# Minibinder design against phosphoglycerate kinase

Target, annotated as phosphoglycerate kinase: MSRVHMIRHGRPASTWGEADPDPGLDAVGAEQARAVARTLLALPEPERPSRVISSPLRRCRETAQPLADALGVAVEIDSRVGEIPTPAALNAQDRPGWLRQAFQGRWSDIRGDLDYAAWTREVAQGVASHPGAAVFSHFVALNAAVSAATGEEAVAAFRPDHVSVTTFDVVDGALILVDKGGEASTQVL

Starting minibinder, 67 residues: SEEEEEYFKYIERMIRRLIELARRGDSEEFWAEARKLKRFLIEGLGMSEEDAEEVIEKVEYVWILQL

The site on the target includes a polar pocket formed by R8, H9 and H162, with R11 and R59 adding positive charge nearby. A target loop carries P12, S14, W16, D20 and P21. A target helix running through A92, P96, L99 and F103 provides, with F139, a largely nonpolar surface. The binder has three helices, and every change below is to a binder residue.

All structures and outcomes here are computed, and nothing has been measured at the bench.

## Binder helix 3 and the target's W16 loop

Round 1 makes E60Y and V62E, and the design is predicted to bind worse than the start. In the starting design, binder E60 rests on target P96 and binder V62 on target W16. The variant cannot be placed reliably, so its contacts are unknown. A carboxylate may be a poor substitute for valine against an indole ring, though the bulky tyrosine could also contribute. The start remains the running best.

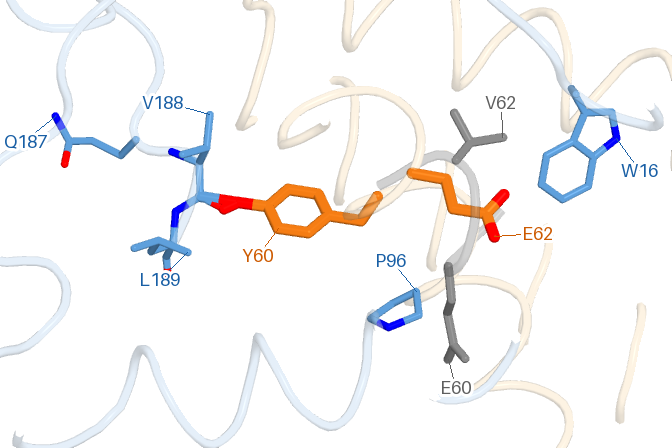
V62E and E60Y near target W16 and P96, with old side chains in gray, new ones in orange and target residues in blue. Only one of the repeated predictions is pictured each time, with dashes for its possible hydrogen bonds; the discussion ignores those that don't recur across predictions.

Round 2 pairs I19T with L65P and is predicted to be strongly deleterious. Beforehand, binder I19 touches target S14, and binder L65 lies against target P21 and P23. No dependable binding mode emerges afterwards. Proline lacks a backbone NH and may distort the end of helix 3, but its effect is not separated from that of I19T. Both are dropped.

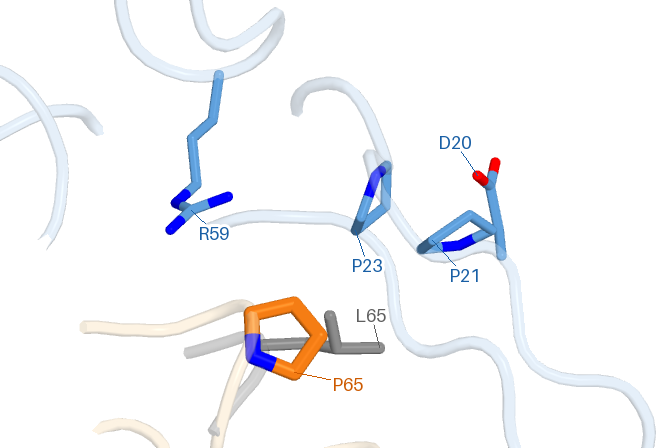
L65P beside target D20, P21, P23 and R59.

## The pocket around target R8

With G25D and Q66N, round 3 is predicted to bind better. Binder G25 only grazes the target, whereas D25 forms a salt bridge with target R8 and contacts F139, despite lying near the target's acidic D161. Binder N66 keeps glutamine's backbone hydrogen bond to target R8 and its contact with P12, and adds hydrogen bonds to target H9 (through its own backbone) and H162.

Elsewhere, binder Y61 settles on the target helix and hydrogen-bonds to the backbone of A92, while binder I19 and R23 loosen their hold on target S14. Short polar side chains seem to suit the pocket, although neither change can be credited alone. Both enter the running best.

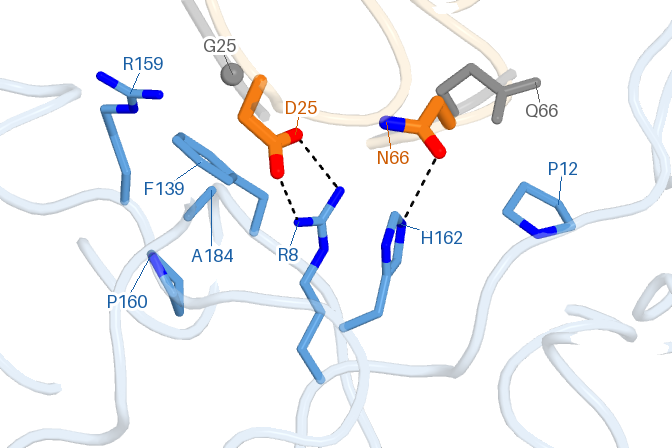
Q66N and G25D among target R8, P12, F139 and H162.

Round 4 combines R24P, D25N and N66D, and predicted binding is far worse. Binder N25 loses the salt bridge to target R8 and only skims the surface. Binder D66 makes its own bridge to that arginine and keeps asparagine's contacts, while binder P24 meets target F103 and F139, where R24 hardly engaged the target. These gains evidently do not compensate. The charge may be better placed at position 25, or proline may strain the end of helix 1. None is kept.

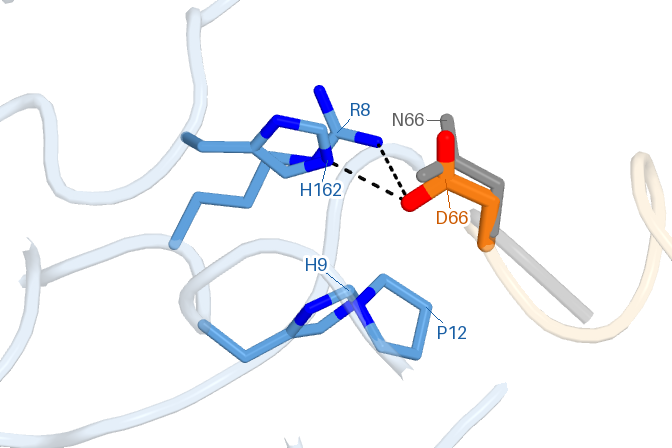
N66D with target R8, H9, P12 and H162.

## The target helix and the rim at R11

Round 5, R23H with I64V, is predicted to be beneficial. Binder R23 forms a salt bridge with target D26 but also sits against the positively charged target R11. Histidine, shorter and mostly neutral, gives up the bridge, stays against R11 and hydrogen-bonds to target S14, plausibly relieving repulsion. Binder V64 retains isoleucine's contacts with target P96 and L99 but not R95, and binder L67 now reaches target L99 too. This becomes the running best.

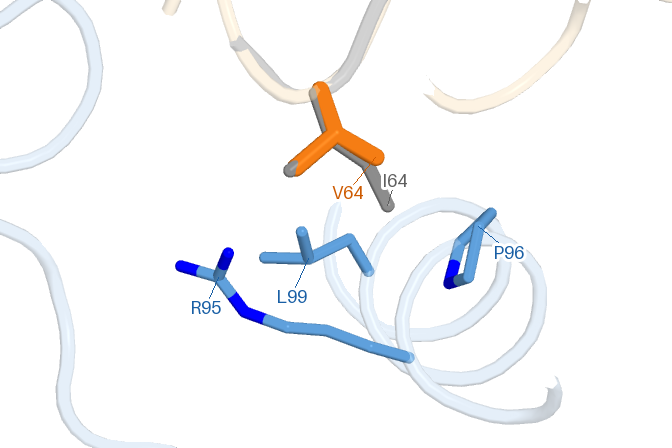
I64V against target R95, P96 and L99.

Round 6 introduces R35Y and W63M and is predicted to bind far worse. Binder W63 spreads across target L99, R100 and F103, while binder R35 lies near the like charge of R100. Neither replacement holds a stable contact, and binder Y61 trades its hydrogen bond to target A92 for one to R95. Losing the broad tryptophan ring is the likelier cost. The running best is unchanged.

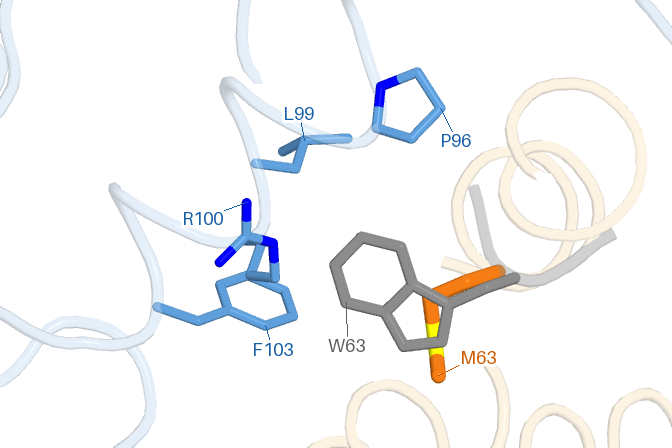
W63M with target P96, L99, R100 and F103.

In round 7, H23R and E57Y are predicted to be strongly deleterious. Arginine recovers the salt bridge with target D26, but again crowds target R11 and lacks histidine's bond to S14. Binder Y57 extends glutamate's contact with target Q93 to A92 and P96, while binder Y61 loses its grip on A92. Renewed repulsion would agree with round 5, and the two tyrosines may also compete for space. Both changes are discarded.

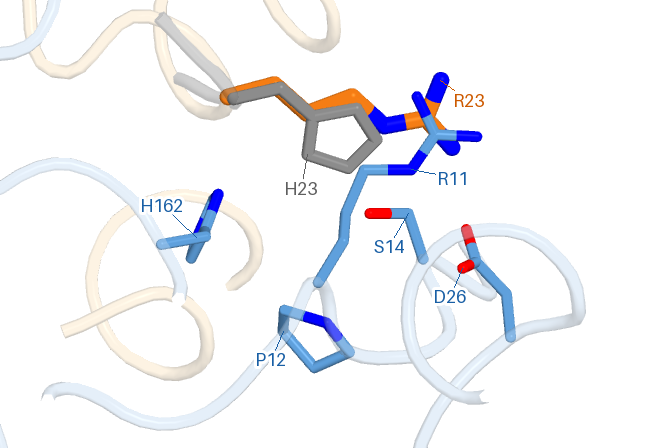
H23R near target R11, S14 and D26.

## The target loop and the pocket's edges

Round 8 makes E20Y and V62Y, giving a design predicted to bind far worse. Binder E20 has no lasting contact, whereas Y20 hydrogen-bonds to target Q187. At binder position 62, however, tyrosine lies on target S14 instead of W16, and neighbouring binder Y61 disengages from target A92 and P96. Together with round 1, this suggests that a compact nonpolar residue suits position 62. Neither change is retained.

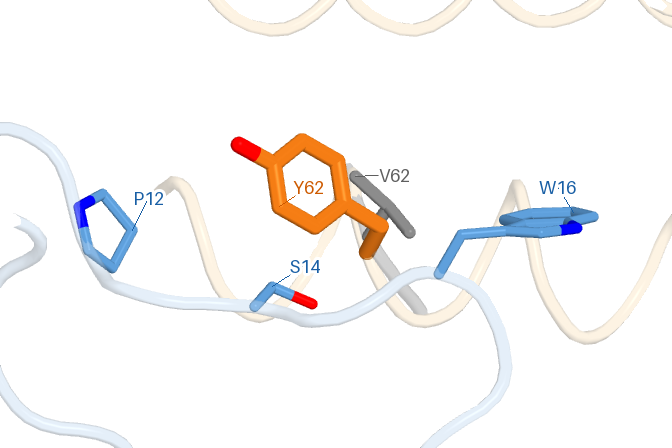
V62Y beside target P12, S14 and W16.

Round 9 tries I15L with D25Y, and predicted binding is much worse. In the running best, binder I15 leans on target W16 and binder D25 pairs with target R8. The variant has no trustworthy placement. As in round 4, the negative charge at position 25 is gone, which may explain the result, although leucine could also fit the tryptophan less well. The running best stands.

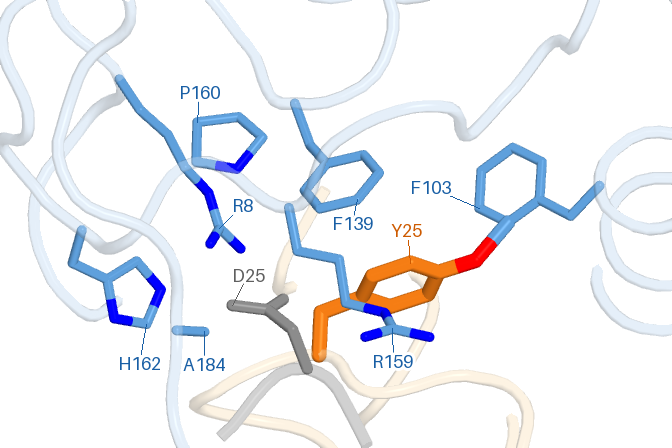
D25Y among target R8, F103, F139, R159 and H162.

The changes of round 10, I19S and R35W, are predicted to be strongly deleterious. Binder I19 only brushes target S14, binder R35 sits near target R100, and neither replacement engages the target consistently. These local contacts do not explain so large a loss. Farther away, binder R24 gains a hydrogen bond to target S185, while binder E57 leaves target Q93 and binder Y61 loses its bond to A92, so the whole binder may shift. The pair is dropped.

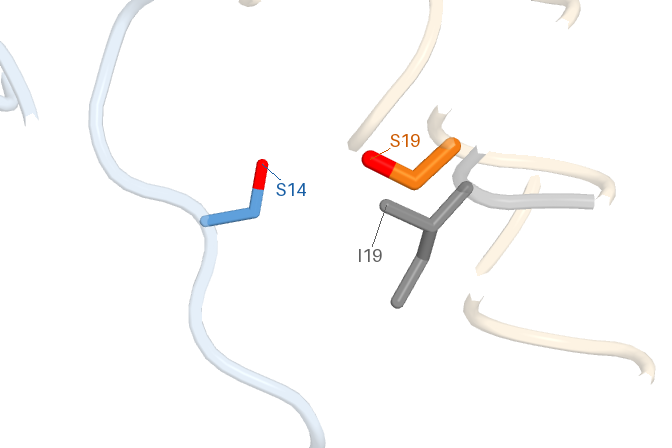
I19S next to target S14.

## Nonpolar contacts along binder helix 3 and its tip

Round 11 brings W63D and V64I and is predicted to bind far worse. Binder W63 and V64 together cover target P96, L99, R100 and F103, and the variant cannot be positioned with confidence. Isoleucine occupied position 64 in earlier designs that did dock, so suspicion falls mainly on aspartate, a small charged group facing a nonpolar patch. Neither is carried forward.

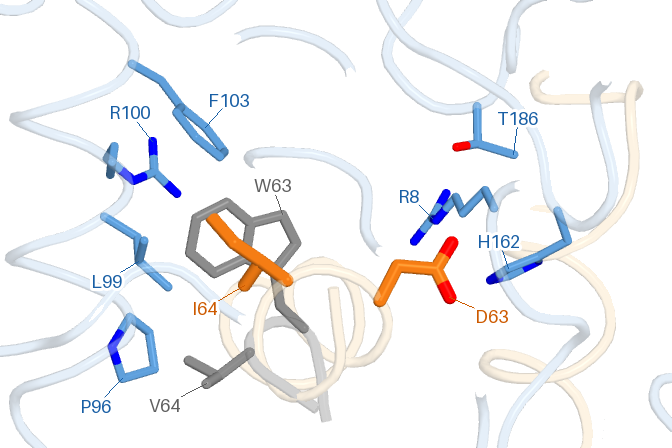
V64I and W63D with target P96, L99, R100 and F103.

For round 12, H23Y plus K58L, the prediction is much worse binding. Like histidine, binder Y23 contacts target R11, and it also touches P12 and hydrogen-bonds to the target backbone at P12 and S14. Binder L58 rests on target W16, which lysine only grazed. The contacts look richer and do not account for the outcome. The running best keeps H23 and K58.

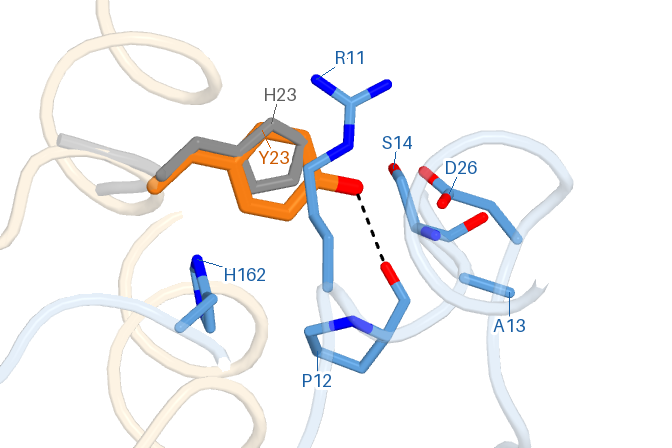
H23Y near target R11, P12 and S14.

Round 13 makes R24M, D26N and L67M and is predicted to be deleterious. Binder M24 loses arginine's backbone hydrogen bond to target R159, and binder position 26 stays peripheral. Binder M67 preserves leucine's backbone bonds to target H9 and F139 and its contact with both phenylalanines, but no longer reaches target L99. The bond from binder Y61 to target A92 also disappears. Several small losses may add up, and all three changes are set aside.

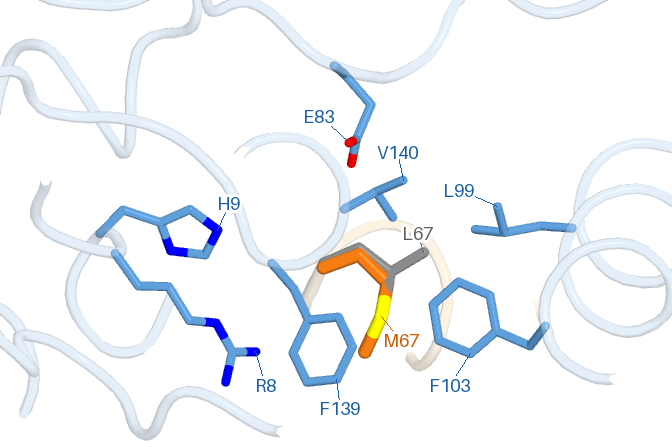
L67M among target H9, L99, F103 and F139.

## Charged residues at the margins

Round 14, with A34V, I56V and L65K, is predicted to bind better. Binder positions 34 and 56 make no persistent target contact before or after. Binder K65 keeps leucine's contact with target P23 and its backbone bond to R59, and adds contact with target P21 and a hydrogen bond to the backbone of D20. Lysine plausibly fits because its long carbon chain can lie along prolines while its amine reaches a carbonyl. The valines may also help through the binder's own packing. All three join the running best.

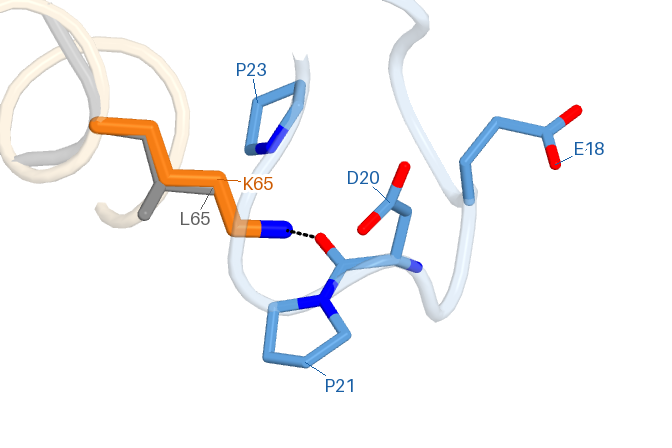
L65K beside target E18, D20, P21 and P23.

Round 15 applies E4R and R35E and is predicted to be about neutral. Binder position 4 stays out of the interface. At binder position 35, glutamate turns a like-charge encounter with target R100 into a salt bridge. The lack of a net gain may reflect competition from water, or an offsetting effect of E4R. The changes are not adopted.

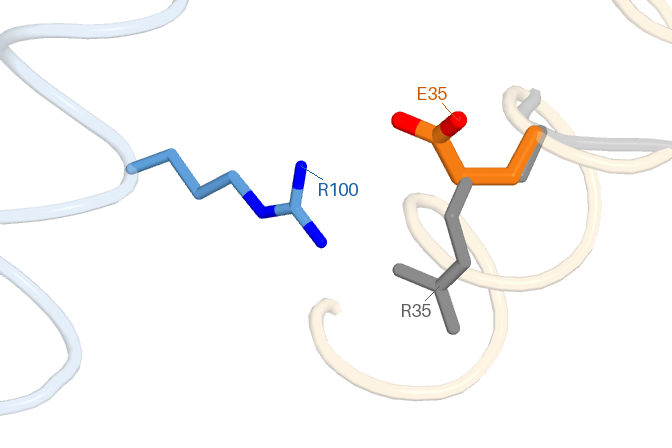
R35E with target R100.

## The whole interface

The best design overall comes from round 14. It carries R23H, G25D, A34V, I56V, I64V, L65K and Q66N, has a confidently modelled interface, and is predicted to bind far better than the start.

Its sequence: SEEEEEYFKYIERMIRRLIELAHRDDSEEFWAEVRKLKRFLIEGLGMSEEDAEEVVEKVEYVWVKNL

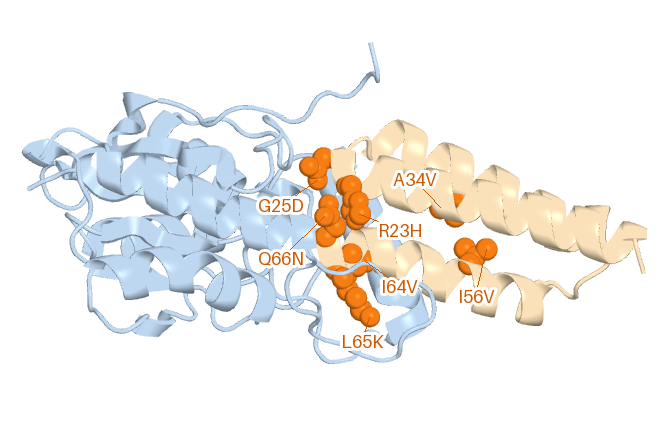
The whole final complex, with the target pale blue, the binder pale orange and side chains that differ from the start as orange spheres.

The predictions favor a binder whose third helix supplies most of the nonpolar contact. That means a large aromatic at position 63 over target L99 and F103, compact aliphatic residues at 62 and 64 against target W16 and P96, and leucine at 67 with its backbone bonded to target H9 and F139. Around the pocket they favor short polar side chains: aspartate at 25 for target R8, asparagine at 66 for target H162, and histidine at 23 beside target R11. Lysine at 65 suits the target loop. The hydrogen bond from binder Y61 to target A92 appears worth preserving, since its loss repeatedly accompanies worse predicted binding.

The predictions disfavor proline near the helix ends, removal of the charge at 25 or the ring at 63, and bulky or charged replacements at 23 and 62. Extra contacts alone do not ensure a predicted gain. Because every round combines changes, each preference for a single position remains an inference.